Mutations in a minibinder against bacillithiol system protein YtxJ

Target, YtxJ from Bacillales: MKKIHSIDQFKELASSEESFFFLKHSLTCPISAAAYQEFEGFVNNGNAKGYYLAVQDSRELSSHIAETFNVRHESPQAFFIQNGKPVWHASHSKISEESLQSQL

Starting minibinder, 85 residues: GYNLSSPEGRRIHKIRSLAYGHLAHFAAYVAARGGRALPEAEFQRELDESQRDAAAEFEDERSRREVIALVRRLLEDAQRRLRNQ

Backbone model:
């Protein structure tokens, strides 16, 4: 599972990948730590590509996603992105291997 | 602890578990950054996000207010202790 930092990296992903999952992760949140483990497990099962940011390290990118997708920022927050569009999102304890799998 | 066989006991336990979890993660984050109090603007952002994240785990307004207040108390106390080193 690959960490990204910049708006340019995110734009490249959105233009080059037909579909992918993306996680906004918070380094200071126990709920986000649990969601990160669920997300990593899901991606490691090999059925989907997954990327993440750490909010504390990438606040500009985090804000850009909220503005571009017109989805209120939360952390943890996961997206399923197809052809550059957010087709699904979930936050907090609703992020699980089961909810992620249900998008495939 | 709390009486986990009652709904009120389970509610209080969840509030404390989440709030102390946020304190632990805050402490780890600070330690990784040199162990000093965060700059005030950064601290306020982390406190605000911690409160929202903790409150999101409750549907009822009473529990939301209680966990918000406890997270504030714990994190402000930790930050103050770091400033007063």
């Amino acid at each position: 599972m690959k960490k990204i930092h910049s708006i340019d990296q995110f734009k490249e992903l959105a233009s080059s990948e037909e579909s992918f999952f993306f996680l906004k992760h918070s380094l200071t949140c126990p709920i986000s730590a649990a969601a990160y483990q669920e997300f990593e497990g899901f991606v490691n099962n090999g059925n989907a590509k997954g990327y993440y940011l750490a909010v504390q390290d990438s606040r500009e990118l985090s804000s850009h996603i909220a503005e571009t997708f017109n989805v209120r920022h939360e952390s943890p927050q996961a997206f399923f992105i197809q052809n550059g569009k957010p087709v699904w999102h979930a936050s907090h304890s609703k992020i699980s291997e089961e909810s992620l799998q249900s998008q495939l | 602890g709390y009486n986990l066989s009652s709904p009120e006991g389970r509610r209080i336990h969840k509030i404390r578990s989440l709030a102390y979890g946020h304190l632990a993660h805050f402490a780890a984050y600070v330690a990784a950054r040199g162990g000093r109090a965060l700059p005030e603007a950064e601290f306020q952002r982390e406190l605000d996000e911690s409160q929202r994240d903790a409150a999101a785990e409750f549907e009822d307004e009473r529990s939301r207010r209680e966990v918000i207040a406890l997270v504030r108390r714990l994190l402000e106390d930790a930050q103050r202790r770091l400033r007063n080193q």

The site on the target ran from a loop (Leu27, Thr28, Cys29) into a helix (Pro30, Ile31), flanked by helical Gln56, Asp57 and Arg59 and by loop residues His92 and Ser93. The binder's first helix lay mainly along target residues 27 to 31, while its second reached both polar flanks.

All structures and binding outcomes here were computed predictions, not measurements. Each step made one mutation in the parent sequence, meaning the best design up to that point.

Step 1. p.Asp53Phe rendered the binder far less potent in predicted binding. Binder Asp53, in the second helix, had rested against target Cys29, whereas the variant could not be placed reliably. A bulky ring probably fitted poorly where a small, polar side chain had sat.

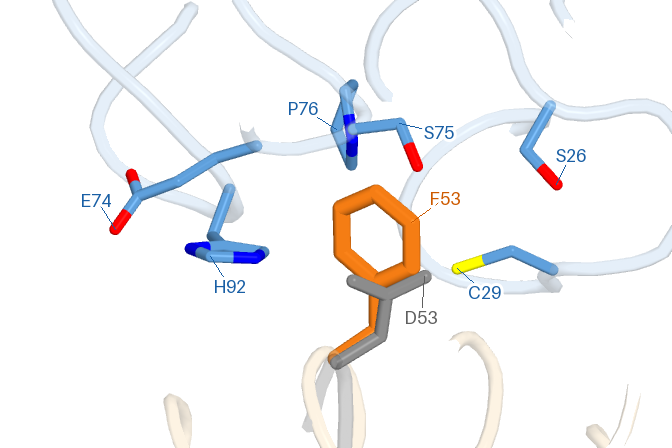
p.Asp53Phe overlaid on the parent pose near target Cys29, Ser75 and His92, with the old side chain gray, the new one orange and target residues blue. Only one of the repeated predictions is pictured each time, with dashes for its possible hydrogen bonds; the text goes by what most predictions agree on, which may be fewer bonds.

Step 2. p.Glu57Ile left the modelled hold on the target much looser than that of the parent sequence. Binder Glu57, also in the second helix, had touched target Ile31 and hydrogen-bonded to Ser93. No dependable complex emerged with isoleucine, whose shorter, branched side chain may have lacked the reach.

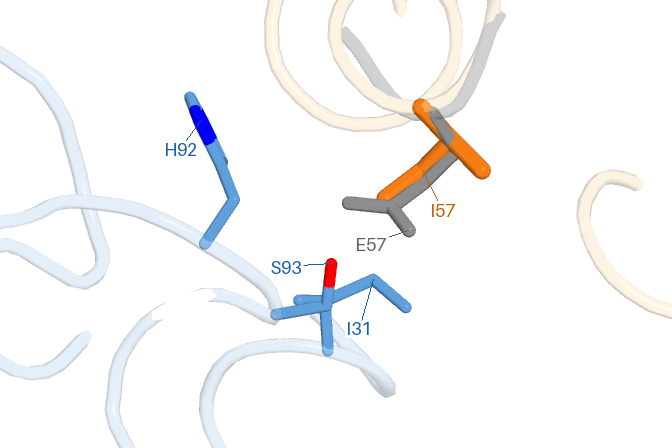
p.Glu57Ile overlaid on the parent pose near target Ile31, His92 and Ser93.

Step 3. The p.Ala56Leu variant was expected to bind far more weakly than the parent sequence. Binder Ala56 had sat against target His92, and with leucine the binding geometry became uncertain. There was perhaps room for little more than a methyl group between the second helix and that loop.

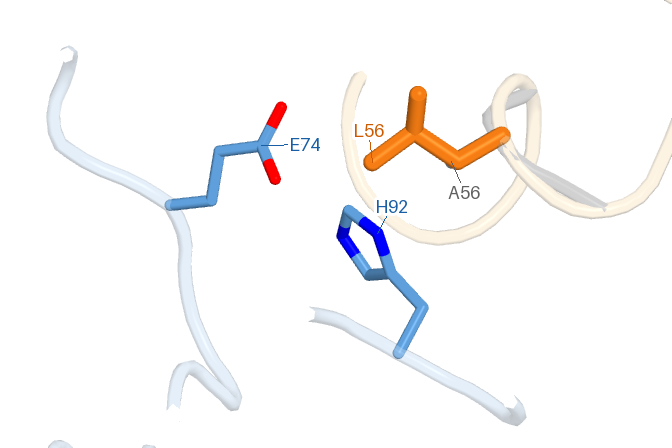
p.Ala56Leu overlaid on the parent pose beside target Glu74 and His92.

Step 4. With p.Glu57Thr, the predicted hold loosened sharply. No credible arrangement replaced the glutamate's contacts with target Ile31 and Ser93. Threonine offered a hydroxyl, but on a side chain that was plausibly too short.

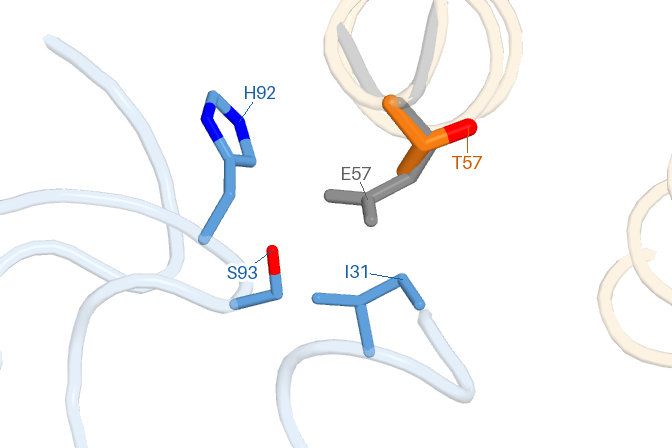
p.Glu57Thr superimposed on the parent pose, with target Ile31, His92 and Ser93.

Step 5. For p.Glu57Gln, the computed affinity fell steeply. Glutamine kept the length and hydrogen-bonding ability of glutamate, yet gave no trustworthy complex. Losing the charge may have mattered in this parent sequence, but the earlier contacts with target Ile31 and Ser93 did not explain so large a loss.

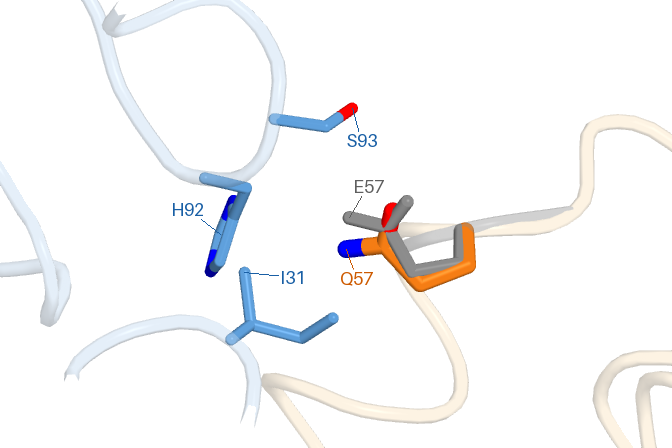
p.Glu57Gln overlaid on the parent pose beside target Ile31, His92 and Ser93.

Step 6. The model indicated that p.His22Phe greatly strengthened the interface. Binder His22, in the first helix, had lain against target Cys29 and Pro30; phenylalanine kept both contacts and also reached Ile31. Its larger, nonpolar ring likely matched this hydrophobic patch better than the polar imidazole had. The mutation was carried forward.

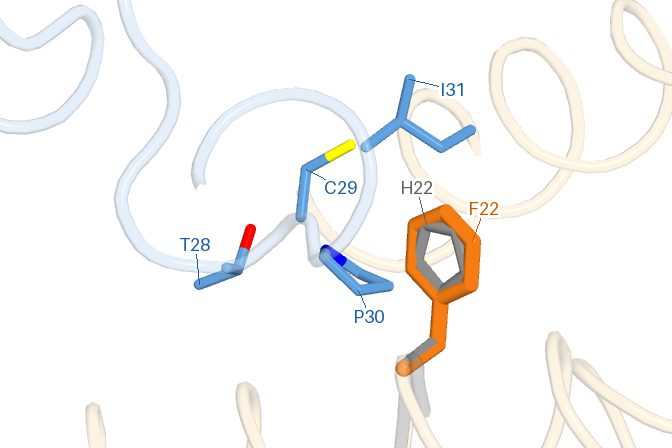
p.His22Phe beside target Thr28, Cys29, Pro30 and Ile31.

Step 7. p.His25Arg made the design a much poorer predicted binder than the new parent sequence. Binder His25, a turn along from Phe22, had leaned on target Thr28 and Pro30, while the variant had no reliable placement. A long, charged chain was probably a poor substitute for a compact ring on this uncharged surface.

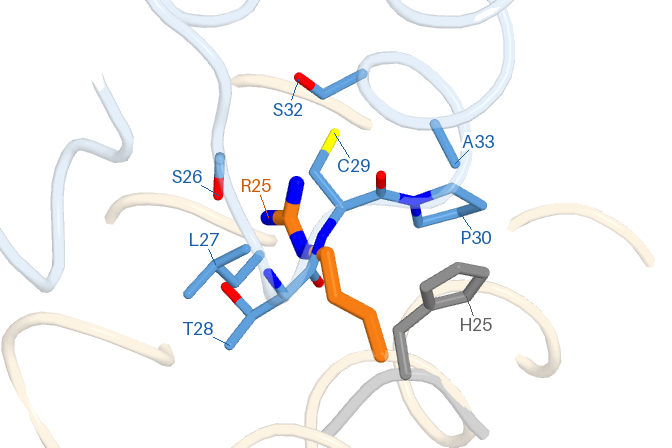
p.His25Arg overlaid on the parent pose near target Thr28, Cys29 and Pro30.

Step 8. p.Tyr29Ala left the computed hold far looser. From the first helix, binder Tyr29 had spanned target Leu27, Thr28 and Gln56. The alanine complex was poorly defined, presumably because a methyl group could not bridge the loop and the neighbouring helix as the ring had.

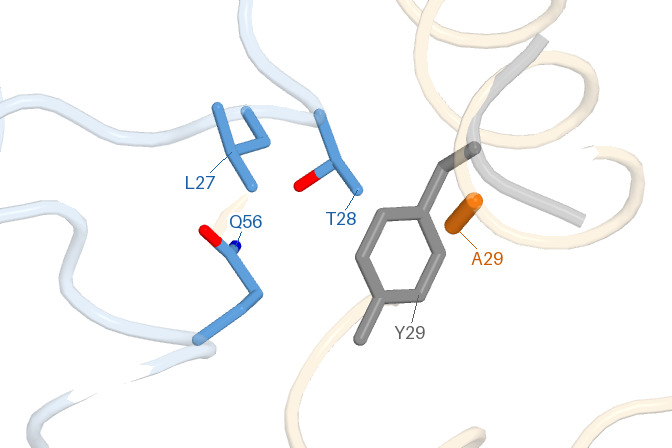
p.Tyr29Ala superimposed on the parent pose, with target Leu27, Thr28 and Gln56.

Step 9. The p.Arg45Asn variant was predicted to show much weaker binding. Binder Arg45, in the second helix, had lain against target Arg59 despite their like charges. Asparagine removed that potential repulsion but yielded no convincing complex, suggesting that the packing of a longer side chain counted for more.

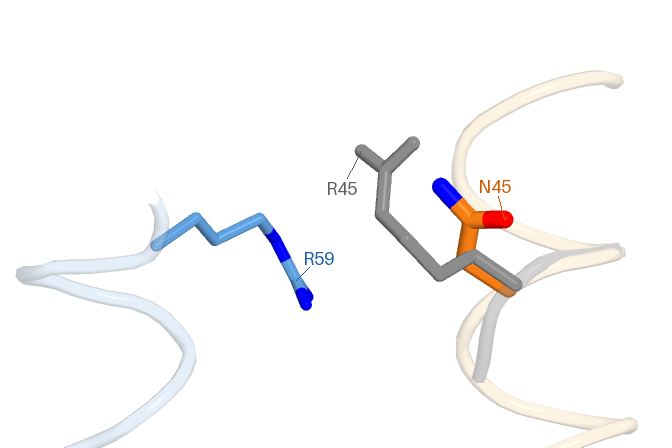
p.Arg45Asn overlaid on the parent pose beside target Arg59.

Step 10. With p.Glu46Lys, the modelled hold slackened greatly. Binder Glu46, in the second helix, had hydrogen-bonded to target Thr28 and Gln56, pressed against Gln56 and formed a salt bridge with Arg59. The variant's position was unresolved; reversing the charge likely disrupted this network and repelled the arginine.

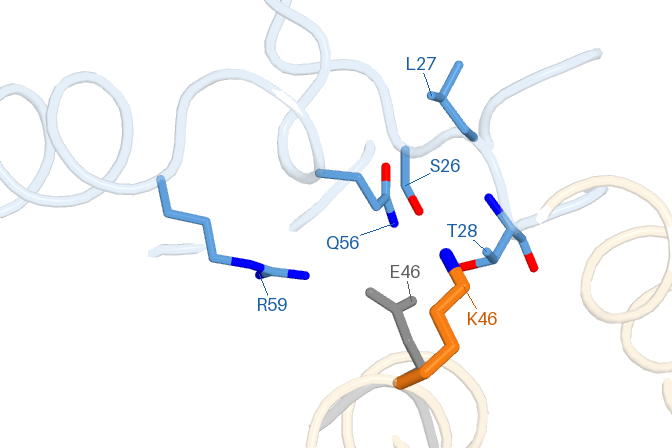
p.Glu46Lys overlaid on the parent pose near target Thr28, Gln56 and Arg59.

Step 11. For p.Glu57Ala, predicted affinity dropped heavily. In this parent sequence, binder Glu57 still touched target Ile31 but no longer bonded to Ser93. Alanine nonetheless gave no dependable complex, which pointed to a need for side-chain reach apart from that hydrogen bond.

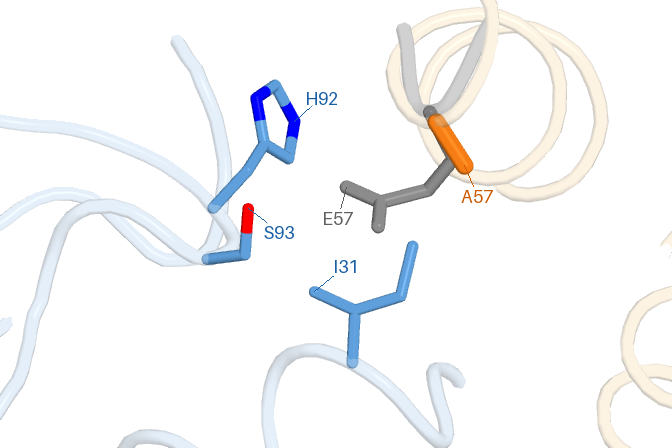
p.Glu57Ala superimposed on the parent pose near target Ile31, His92 and Ser93.

Step 12. According to the model, p.Leu4Phe strengthened the interface. Position 4 lay in a binder loop, and neither leucine nor the larger, aromatic phenylalanine made a persistent contact with the target, so the contacts did not account for the gain. The mutation joined Phe22 in the parent sequence.

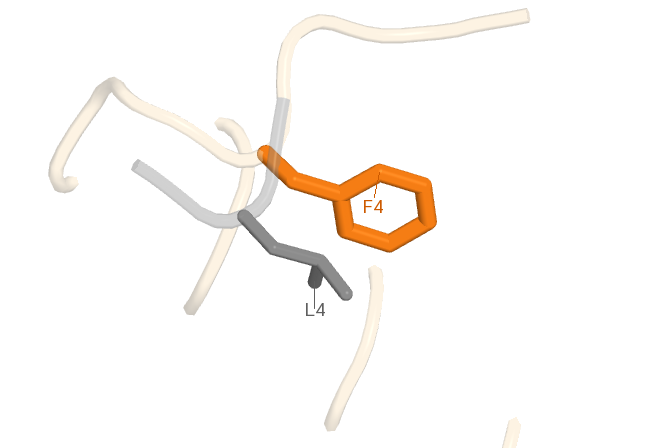
p.Leu4Phe, with no target residue near enough to be drawn.

Step 13. p.Arg45Gln rendered the binder about equally potent in predicted binding and was not kept. Glutamine preserved the contact with target Arg59 without the like charge. Being one methylene longer than asparagine, it supported the idea that reach mattered more than charge here, although the parent sequence had also gained Phe4 since step 9.

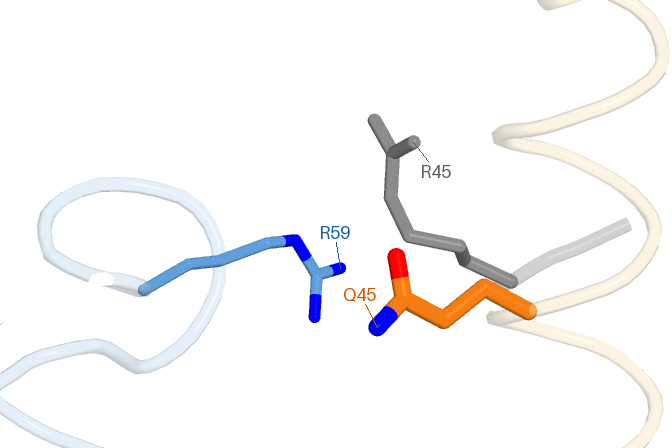
p.Arg45Gln beside target Arg59.

Step 14. p.Glu49His left the expected hold much looser than that of the parent sequence. Binder Glu49, in the second helix, had formed a salt bridge with target Arg59, and the variant could not be positioned with confidence. Histidine, being mostly neutral, presumably could not replace that attraction.

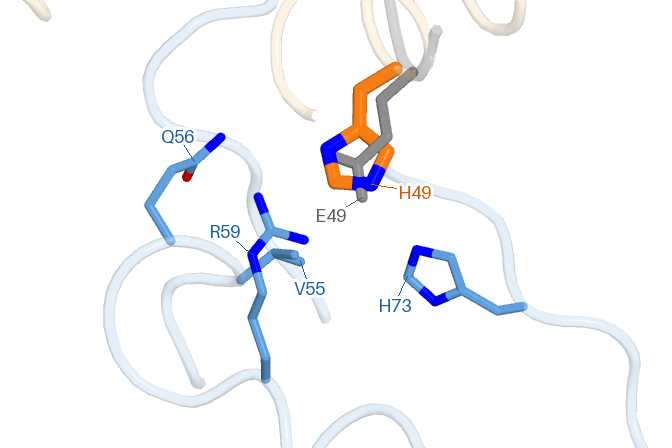
p.Glu49His overlaid on the parent pose near target Val55, Gln56, Arg59 and His73.

Step 15. The p.Asp53His variant was expected to bind more weakly. By now binder Asp53 both touched target Cys29 and hydrogen-bonded to His92. Histidine kept the Cys29 contact but bonded instead to the backbone of target Ser75, and binder Ala56 lost its contact with His92. The new bond apparently did not repay the loss of both links to His92.

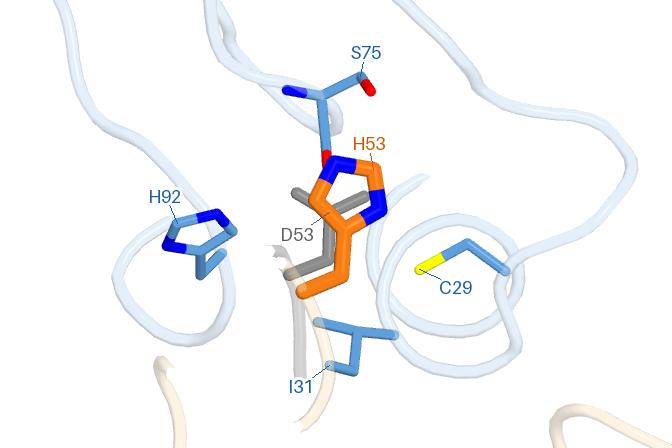
p.Asp53His among target Cys29, Ile31, Ser75 and His92.

Step 16. With p.Glu57Met, the predicted hold was essentially unchanged, and glutamate was retained. Methionine kept the contact with target Ile31 and added His92; meanwhile, target Cys29 gained a contact with binder His25 and lost one with binder Asp53. A long, flexible chain may have made up for the missing charge through nonpolar packing. Length alone could not explain glutamine's poor result, though that came from an earlier parent sequence.

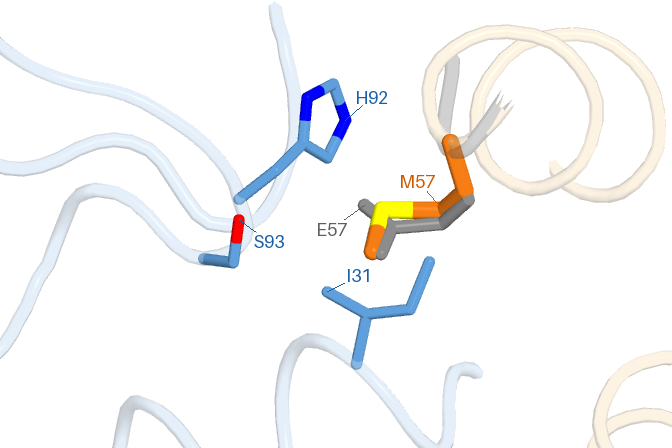
p.Glu57Met beside target Ile31, His92 and Ser93.

Step 17. For p.Glu49Asp, computed affinity stayed about as it was, and the mutation was not adopted. The shorter acid preserved the salt bridge with target Arg59. Together with the histidine result, this suggested that negative charge mattered more than exact length.

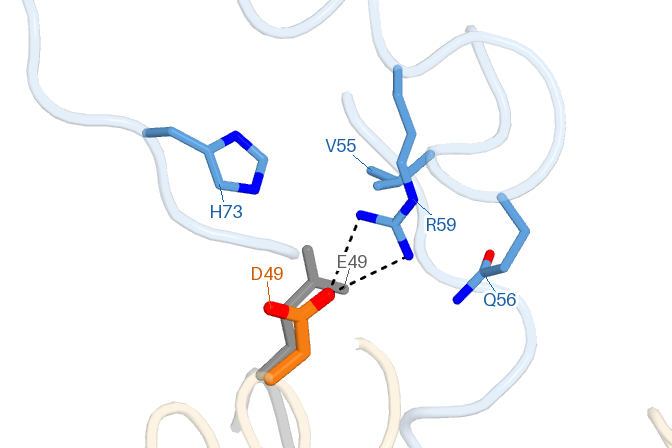
p.Glu49Asp near target Val55, Gln56, Arg59 and His73.

The best design combined p.Leu4Phe and p.His22Phe and was predicted to bind far better than the starting one. Its confidently modelled interface also included a salt bridge from binder Arg33 to target Asp57.

Final sequence: GYNFSSPEGRRIHKIRSLAYGFLAHFAAYVAARGGRALPEAEFQRELDESQRDAAAEFEDERSRREVIALVRRLLEDAQRRLRNQ

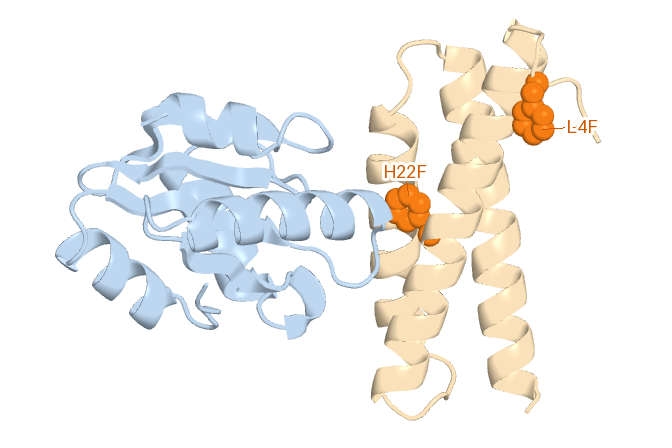
The final complex, with the target pale blue, the binder pale orange and the side chains from p.Leu4Phe and p.His22Phe as orange spheres.

On the binder's first helix, the predictions favored rings covering target residues 27 to 31: Phe22 on the hydrophobic patch, with His25 and Tyr29 alongside. Binder Leu18 also touched that patch but was never varied. Phe4 was favored too, for no reason visible at the interface.

On the second helix, they favored Glu46 and an acid of either length at position 49 facing target Arg59, with a long side chain, arginine or glutamine, at 45. Near target Cys29, Ile31 and His92, they favored the binder's small Asp53 and Ala56, and Glu57, which methionine matched in the final background. They argued against rings at binder position 53, leucine at 56, arginine at 25, truncation at 29, asparagine at 45, lysine at 46, histidine at 49, and glutamine or short or branched side chains at 57.